Side-chain preferences of an antibody Fv modelled against a UPF0102 protein

The target was the UPF0102 protein H8F24_15445 from Synechococcales, and the sequence used may represent only one domain of it. Its site comprised a helix, the loop following it, and neighbouring strands and loops. The binder was an antibody Fv, numbered sequentially along each chain and not by an antibody convention. All structures and outcomes described here were computed, and none was measured experimentally.

Target sequence: MGLHRRCKASTRERGQGAEDWAALLLQRHGWTVLARNWWCRWGELDLVLAKPRRLLLVEVKARGRSGRDGGGVAAFGVIKRRRLARAWACWLAAHPHLGDRPVEVVLALVPLPVGLDAVRWLRIEAGLG

Starting Fv sequences: VH: QVQLQESGPGLVKPSETLSLTCSVSGGSISNALLTWIRQPPGKGLEWVGYIHQGKLIAYNPSLKSRITISVAPSKNHFSLELTSMTAADTAVYYCARTRWNPNNIRTYWGQGTLVTVSS VL: DIVMTQSPVSLPVTPGEPASISCNSSQSFLNSDILRGLDWYLQKPGQSPKLMIYLISKRAFGVPDRFSGSGSGTDFTLKISRVEAEDVGVYYCMQTLGIHDTFGPGTRVDIK

Co-folded model of the target and the binder:
């Protein structure tokens, strides 16, 4: 905890900053945040948001430099999608009133440093199924 | 009813730092988007920057190195500092507060304060 | 950054007639069903700006239903179905799609 916090920002702190920005932008656009960093034994959901008849599952990635490790769809592979699907099922089991709303999955690519450049939004049409 | 009031000097010398404060009454600055906008005389609106939750800060890229926006939650104020003032910075400066709820958005503006940069 | 333009620059109007103002962005709002960050403000003479339309098409509190907004992609429109004398002023569009907000240059609406 203490040693890695001597840097300007740790990987977790940069991830939280990116998540805060994604949440702000979505709220400015009429979305209500239902959950942040929600977890169960199967995985974690970064952001769950709602409009009256829609749910949005947003995974947030902070990106400093692009490449194999920072590429959009490449960072959202089959294993990650499977883990999200399991966590989503857990979330829905905990929130049964919401199970009949369609859900869309979006990847938010937040460039580092946060607050400088535009967020890139990628819809994952084949995402969780 | 939410009201905003800008305060600060009306006259600033070239190269000096402008410091403006926005006082907010009738509503908290917590969980609100707090914005500075300016308007040069006879010209259009220019976004200066905003702060949200005391930590999410964005600045106009053309001014970024000269801007600081901060909050004083105990006084329900937020502030703008703009360094190295030039004649191009002469403008009416507005503060604004925006809140969202599930059904609507409300934005309140101050009356604006003219800042003139003159030797 | 996203650059906003508006047309016309000046719009003389006759009370009771319709008016239409265009706003264009340098980048498409490709995710317009998720992100709808286009707002319209009116600045009446001698006053601060007032939010009229947000999220492309929603009227702000207290705004009459003669005002409507629409658009998608790069092209957005504010319409006044029947102009009244109190509608005089400068109309600005503003994008909030990215982290940085950008105003259009404004359209002046005046009575002929």
């Amino acid at each position: 905890m203490g040693l890695h916090r001597r840097c300007k920002a740790s990987t977790r702190e940069r991830g939280q900053g990116a998540e805060d920005w994604a949440a702000l932008l979505l709220q400015r656009h009429g979305w209500t945040v239902l959950a942040r960093n929600w977890w169960c034994r199967w995985g974690e959901l970064d952001l769950v948001l709602a409009k009256p008849r829609r749910l949005l599952l947003v995974e947030v990635k902070a990106r400093g430099r692009s490449g194999r490790d920072g590429g959009g769809v490449a960072a959202f592979g089959v294993i990650k999608r499977r883990r999200l699907a399991r966590a989503w099922a857990c979330w829905l089991a905990a929130h049964p009133h919401l199970g009949d709303r369609p859900v869309e999955v979006v990847l938010a690519l937040v460039p580092l440093p946060v607050g400088l450049d535009a967020v890139r939004w990628l819809r994952i049409e084949a995402g969780l199924g | 009813q939410v009201q905003l009031q800008e305060s600060g000097p009306g006259l600033v010398k070239p190269s000096e730092t402008l410091s403006l404060t926005c006082s907010v009454s009738g509503g908290s600055i917590s969980n609100a988007l707090l914005t500075w906008i300016r308007q040069p005389p006879g010209k259009g609106l220019e976004w200066v920057g905003y702060i949200h939750q005391g930590k999410l800060i964005a600045y106009n890229p053309s001014l970024k190195s000269r801007i600081t926006i901060s909050v004083a939650p105990s006084k329900n104020h937020f502030s703008l500092e703009l360094t190295s003032m030039t004649a191009a910075d002469t403008a009416v400066y507005y503060c604004a507060r925006t809140r969202w709820n599930p059904n609507n958005i409300r934005t309140y503006w101050g009356q604006g304060t003219l800042v003139t940069v003159s030797s | 950054d996203i650059v906003m333009t508006q047309s016309p620059v000046s719009l003389p109007v006759t009370p009771g007639e319709p008016a239409s103002i265009s706003c264009n962005s340098s980048q498409s709002f490709l995710n317009s069903d998720i992100l709808r960050g286009l707002d319209w403000y009116l600045q009446k003479p001698g006053q601060s700006p007032k939010l009229m339309i947000y999220l492309i098409s929603k009227r702000a509190f207290g705004v009459p239903d003669r005002f409507s907004g629409s658009g998608s992609g790069t092209d957005f429109t504010l319409k006044i179905s029947r102009v009244e004398a109190e509608d005089v002023g400068v109309y600005y569009c503003m994008q909030t799609l990215g982290i940085h907000d950008t105003f259009g240059p404004g359209t002046r609406v005046d009575i002929k």

In the starting model, the heavy chain covered Asp20, Trp21, Leu24 and Arg28 on the target helix. The light chain met the end of that helix at Arg28 and His29 and extended to target Trp31, Trp121 and Arg123. Each variant was built on, and compared with, the template, meaning the most favourable design at that stage.

The first variant carried heavy-chain Pro102Gly in CDR-H3, where the proline had only grazed target Thr32. The substitution was predicted to be beneficial, and the variant became the template. The glycine lay lightly against target Gln27, Gly30 and Thr32, while light-chain Leu35 gained contact with target Leu26 and light-chain Thr96 added a hydrogen bond to target His29. Since glycine has no side chain to offer, removing the rigid ring probably let the loop settle more comfortably.

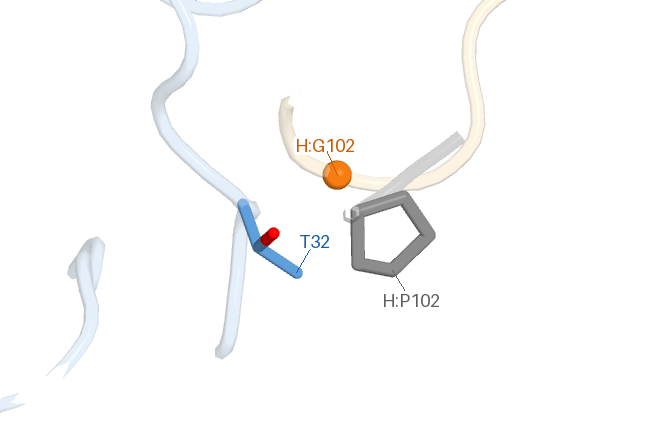
Heavy-chain Pro102Gly beside target Thr32, with the old side chain in gray, the new residue in orange and the target in blue. Dashes in these pictures mark polar contacts in a single prediction; only those that persist from model to model count as bonds in the text.

Heavy-chain Leu56Ile/Ile105Thr altered a CDR-H2 leucine resting on target Asp20, Trp21 and Leu24, and a CDR-H3 isoleucine marginally touching target Arg28. The pair was predicted to be strongly deleterious and was discarded. Ile56 kept the same partners, Thr105 had no persistent contact, and light-chain contacts with target Trp121 and Arg123 were lost. Branching nearer the backbone at position 56, or lost hydrophobic bulk at 105, may have shifted the Fv, but the two effects could not be separated.

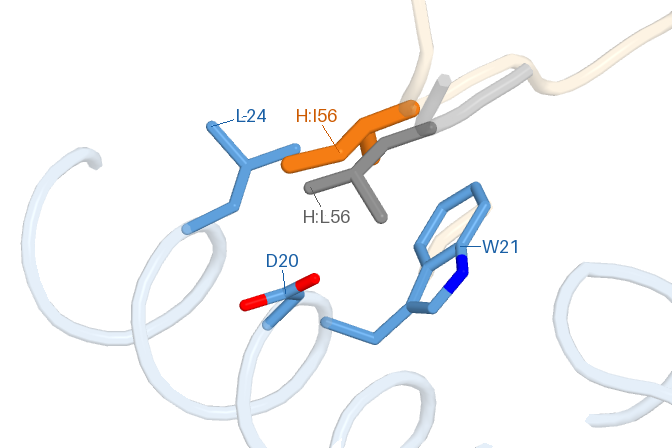
Heavy-chain Leu56Ile with target Asp20, Trp21 and Leu24.

Heavy-chain Trp100Tyr/Asn103Glu was combined with light-chain Ser32Leu. The tryptophan had lain against target Leu24, Gln27 and Arg28, the asparagine had brushed target Gly30, and the serine had no consistent partner. Together they were predicted to be beneficial, and all three entered the template. Tyr100 gave up Leu24 but hydrogen-bonded to Arg28, Glu103 rested on Gly30 and formed a salt bridge with target Lys51, and Leu32 remained out of contact. Pairing an acid with the lysine was a plausible source of the gain, although no substitution was isolated.

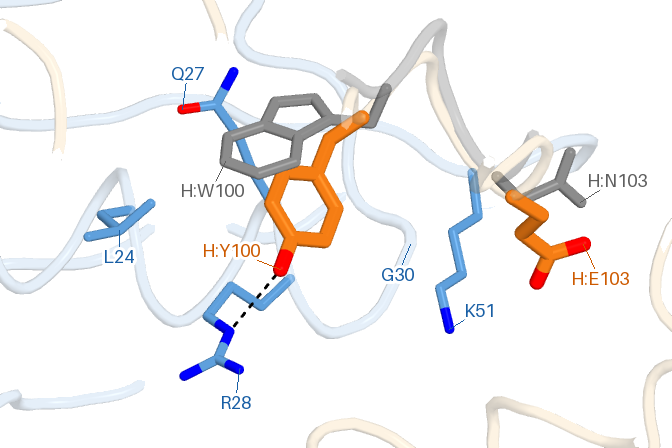
Heavy-chain Trp100Tyr/Asn103Glu with target Leu24, Gln27, Arg28, Gly30 and Lys51.

In heavy-chain Leu33Met/Tyr50Asp with light-chain Ile99Met, the original leucine had touched target Leu24, the tyrosine target Trp21, and the isoleucine target Trp21, Leu25 and the loop from Gly115 to Asp117. This combination was predicted to be deleterious, so the template stood. The Fv adopted a different pose, with Met33 and Asp50 against target Pro52 and Arg53, and Met99 against target His29 and Gly30. A salt bridge from Asp50 to Arg53 apparently did not compensate for dismantling the hydrophobic cluster around Trp21.

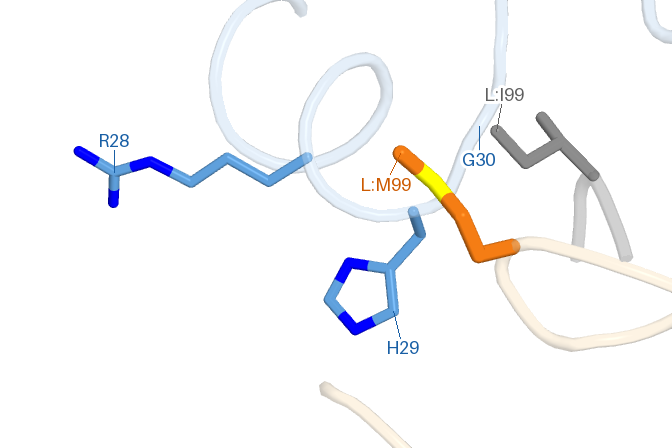
Light-chain Ile99Met with target Arg28, His29 and Gly30, the previous binder being superimposed on the new pose.

Heavy-chain Tyr100Phe removed the hydroxyl from a residue that contacted target Gln27 and Arg28 and hydrogen-bonded to the latter. It was predicted to be neutral and was not retained. Phenylalanine lost the bond but kept both neighbours and reached target Leu24, suggesting that nonpolar contact could stand in for the polar one.

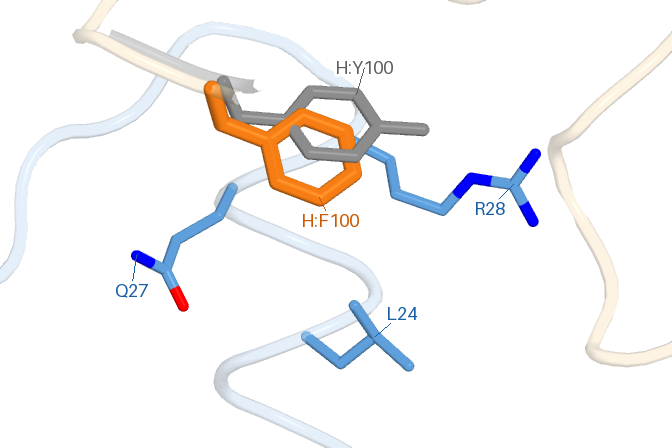
Heavy-chain Tyr100Phe with target Leu24, Gln27 and Arg28.

Heavy-chain Ile57Thr with light-chain Asn31Ile changed two peripheral residues, the former skimming target Trp21 and Gly115 and the latter target Trp121 and Arg123. The predicted effect was neutral, leaving the template unchanged. Thr57 remained marginal, whereas Ile31 settled against Trp121. That hydrophobic contact either added little or was offset by the heavy-chain substitution.

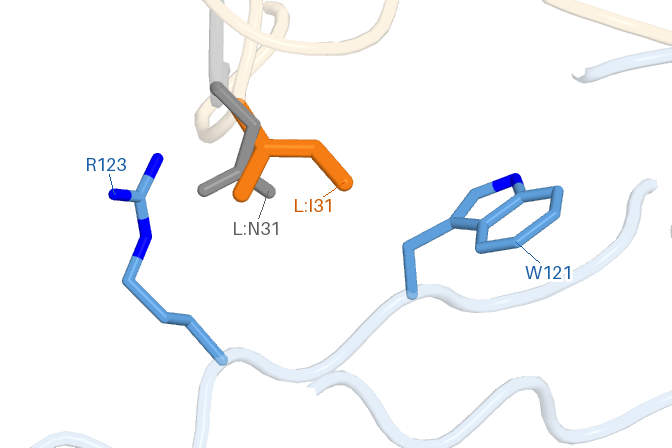
Light-chain Asn31Ile with target Trp121 and Arg123.

Light-chain Asn31Ser/Ile34Thr replaced the same asparagine together with a CDR-L1 isoleucine, which touched target Trp31, Leu56 and Arg123 and made a backbone hydrogen bond to Trp31. These substitutions were predicted to be neutral and were set aside. Ser31 only grazed Arg123, while Thr34 kept the hydrogen bond and the Leu56 contact. The smaller side chain was probably tolerated because the backbone bond did not depend on it.

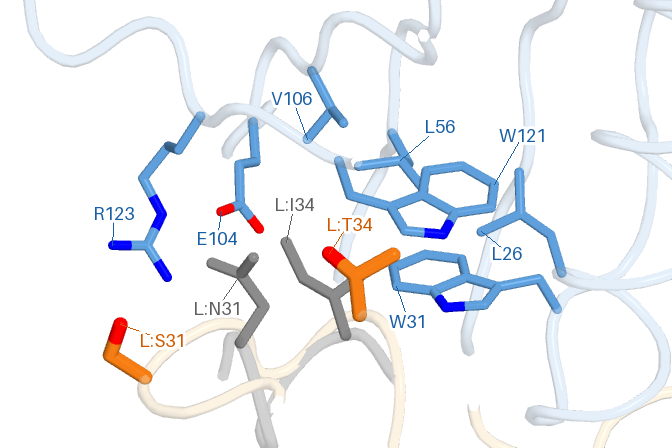
Light-chain Asn31Ser/Ile34Thr among target Leu26, Trp31, Leu56, Glu104, Val106, Trp121 and Arg123.

Heavy-chain Tyr50Lys exchanged the CDR-H2 ring lying against target Trp21 for a flexible, positively charged side chain. On its own, it was predicted to be strongly deleterious and was rejected. The lysine still reached Trp21 but brought its charge close to target Arg28. Heavy-chain Leu33 lost target Leu24, and light-chain Ile99 lost target Leu25 and Leu116. Charge repulsion and loss of the aromatic surface probably both contributed.

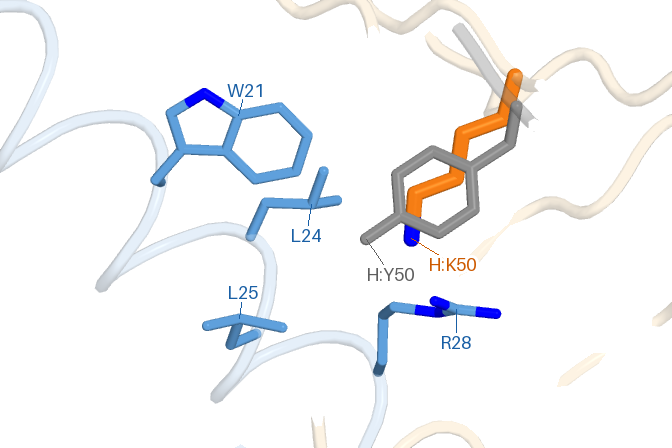
Heavy-chain Tyr50Lys with target Trp21, Leu24, Leu25 and Arg28.

Heavy-chain Tyr50Trp enlarged that ring beside target Trp21, and was paired with light-chain Leu97Thr at a position in slight contact with target His29. The prediction was neutral, and neither was carried forward. Trp50 touched both Trp21 and Leu24 of the target, and Thr97 hydrogen-bonded to His29. Taken with the lysine and aspartate variants, this suggested that position 50 suited an uncharged aromatic residue, with no evident reward for extra size.

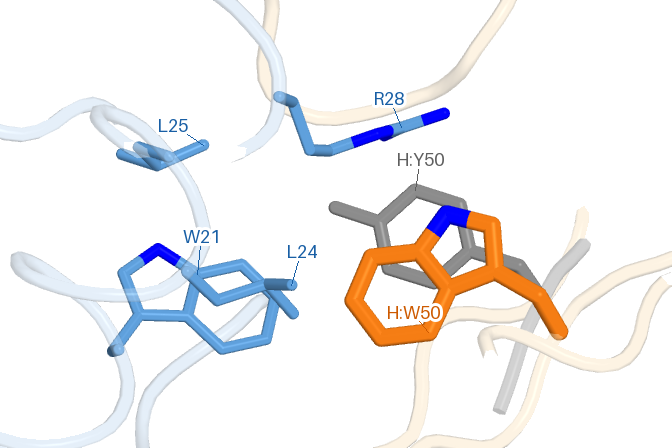
Heavy-chain Tyr50Trp with target Trp21, Leu24, Leu25 and Arg28.

Heavy-chain His52Tyr, at a CDR-H2 position resting on target Leu24, was introduced with light-chain Asn31Ile, at the asparagine bordering target Trp121 and Arg123. The variant was predicted to be beneficial and became the new template. Tyr52 stayed on Leu24, and Ile31 lay against both Trp121 and Arg123. Light-chain Ile99 moved from target Leu25, Gly115 and Leu116 to Val114 and Val119, while heavy-chain Pro61 took up Leu116. A larger ring may have covered Leu24 better. The earlier neutral result with Asn31Ile hinted at a role for the tyrosine, but neither substitution was tested alone.

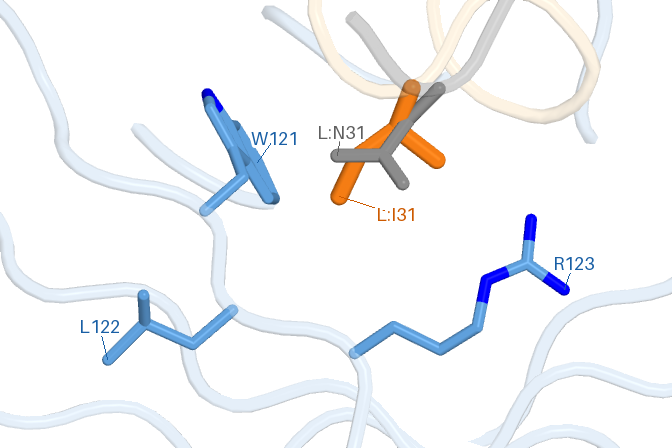
Light-chain Asn31Ile with target Trp121, Leu122 and Arg123.

Heavy-chain Tyr100Phe was then revisited on this template, where the tyrosine still touched target Gln27 and hydrogen-bonded to Arg28. Again it was predicted to be neutral, and tyrosine was kept. Phenylalanine traded the bond for contact with target Leu24 as before, supporting the view that the hydroxyl was dispensable.

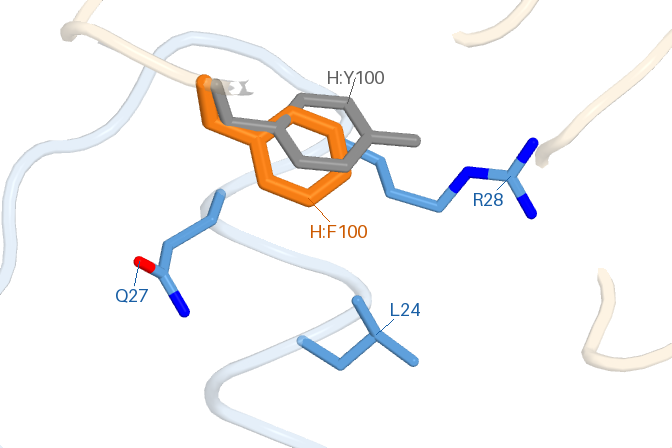
Heavy-chain Tyr100Phe with target Leu24, Gln27 and Arg28.

Heavy-chain Arg99Ile/Tyr100Phe coupled that substitution, beside target Gln27 and Arg28, with replacement of an arginine lacking any stable target contact. The double variant was also predicted to be neutral and was not adopted. Phe100 behaved as it had alone, and Ile99 did not engage the target, which probably explained why losing the charge mattered little.

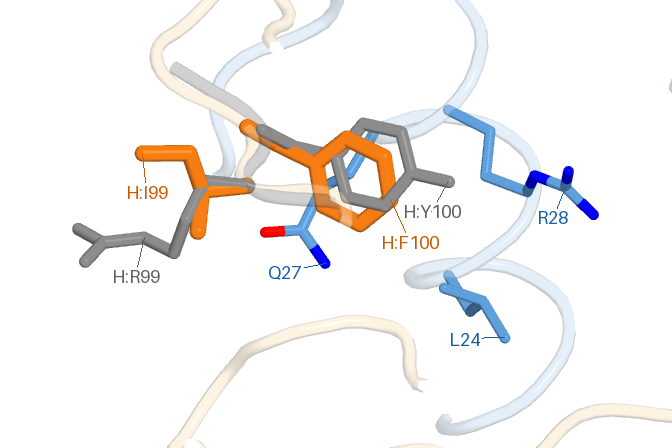
Heavy-chain Arg99Ile/Tyr100Phe with target Leu24, Gln27 and Arg28.

Heavy-chain Thr98Asp placed an acid at another CDR-H3 position with no regular target partner. Its effect was predicted to be neutral, and the template was retained. The aspartate likewise made no contact. Elsewhere, light-chain Asp33 formed a salt bridge with target Arg123 but also approached target Glu104, so attraction and repulsion may have cancelled.

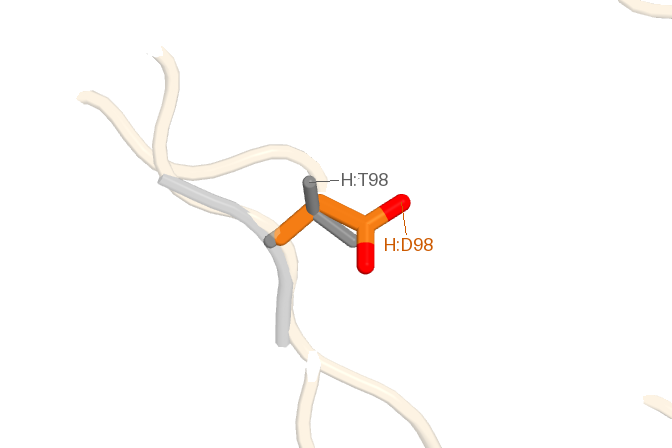
Heavy-chain Thr98Asp, with no target residue near enough to be drawn.

Light-chain Arg36Asp reversed the charge of a CDR-L1 residue that made a backbone hydrogen bond to target His29. The reversal was predicted to be neutral and was not kept. Asp36 lost the bond and only brushed target His29 and Lys51, forming no salt bridge. The contacts did not explain why the loss cost so little.

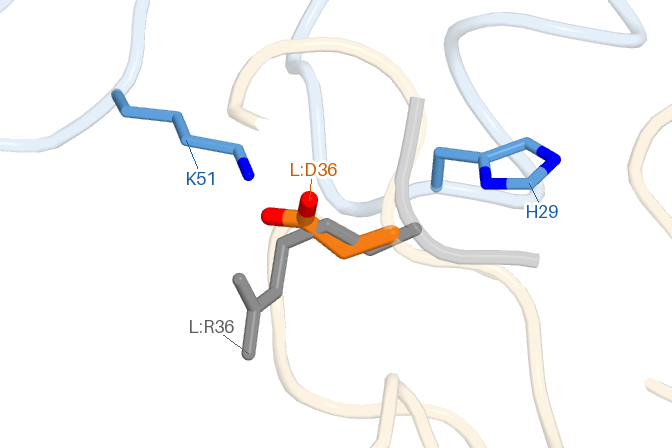
Light-chain Arg36Asp with target His29 and Lys51.

The best design overall therefore combined heavy-chain His52Tyr/Trp100Tyr/Pro102Gly/Asn103Glu with light-chain Asn31Ile/Ser32Leu. It was predicted to be far better than the starting Fv, and its interface was modelled with confidence.

Final Fv sequences: VH: QVQLQESGPGLVKPSETLSLTCSVSGGSISNALLTWIRQPPGKGLEWVGYIYQGKLIAYNPSLKSRITISVAPSKNHFSLELTSMTAADTAVYYCARTRYNGENIRTYWGQGTLVTVSS VL: DIVMTQSPVSLPVTPGEPASISCNSSQSFLILDILRGLDWYLQKPGQSPKLMIYLISKRAFGVPDRFSGSGSGTDFTLKISRVEAEDVGVYYCMQTLGIHDTFGPGTRVDIK

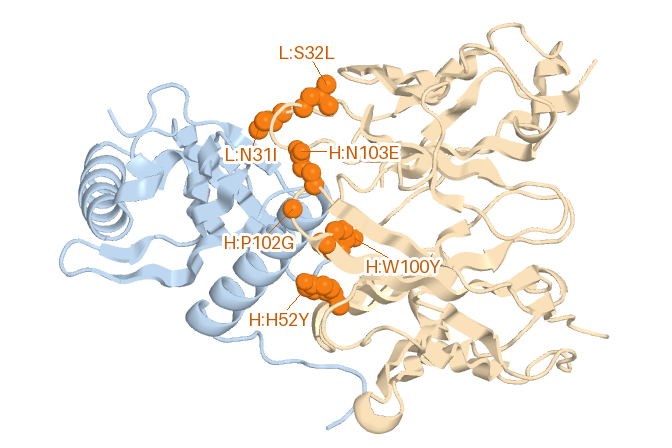
The final complex, with the target in pale blue, the binder in pale orange and side chains differing from the start as orange spheres.

The predictions favoured hydrophobic cover for target Trp21 and Leu24, supplied by aromatic residues at heavy-chain 50 and 52, leucines at heavy-chain 33 and 56, and isoleucine at light-chain 99. Beside target Gln27 and Arg28, either tyrosine or phenylalanine served at heavy-chain 100, and glycine was preferred to proline at 102. Complementary charges flanked this core in the best model: heavy-chain Lys55 met target Asp20, heavy-chain Glu103 met target Lys51, and light-chain Asp101 met target Arg28. Light-chain Ile31 and Leu35 covered target Trp121, while light-chain 34 and 96 made backbone hydrogen bonds to target Trp31 and His29, although several of these contacts were never varied. The predictions argued most clearly against positive charge at heavy-chain 50, and also against the combined substitutions that disturbed the Trp21 cluster or paired heavy-chain Leu56Ile with Ile105Thr. Changing charge where no partner was engaged brought no predicted benefit.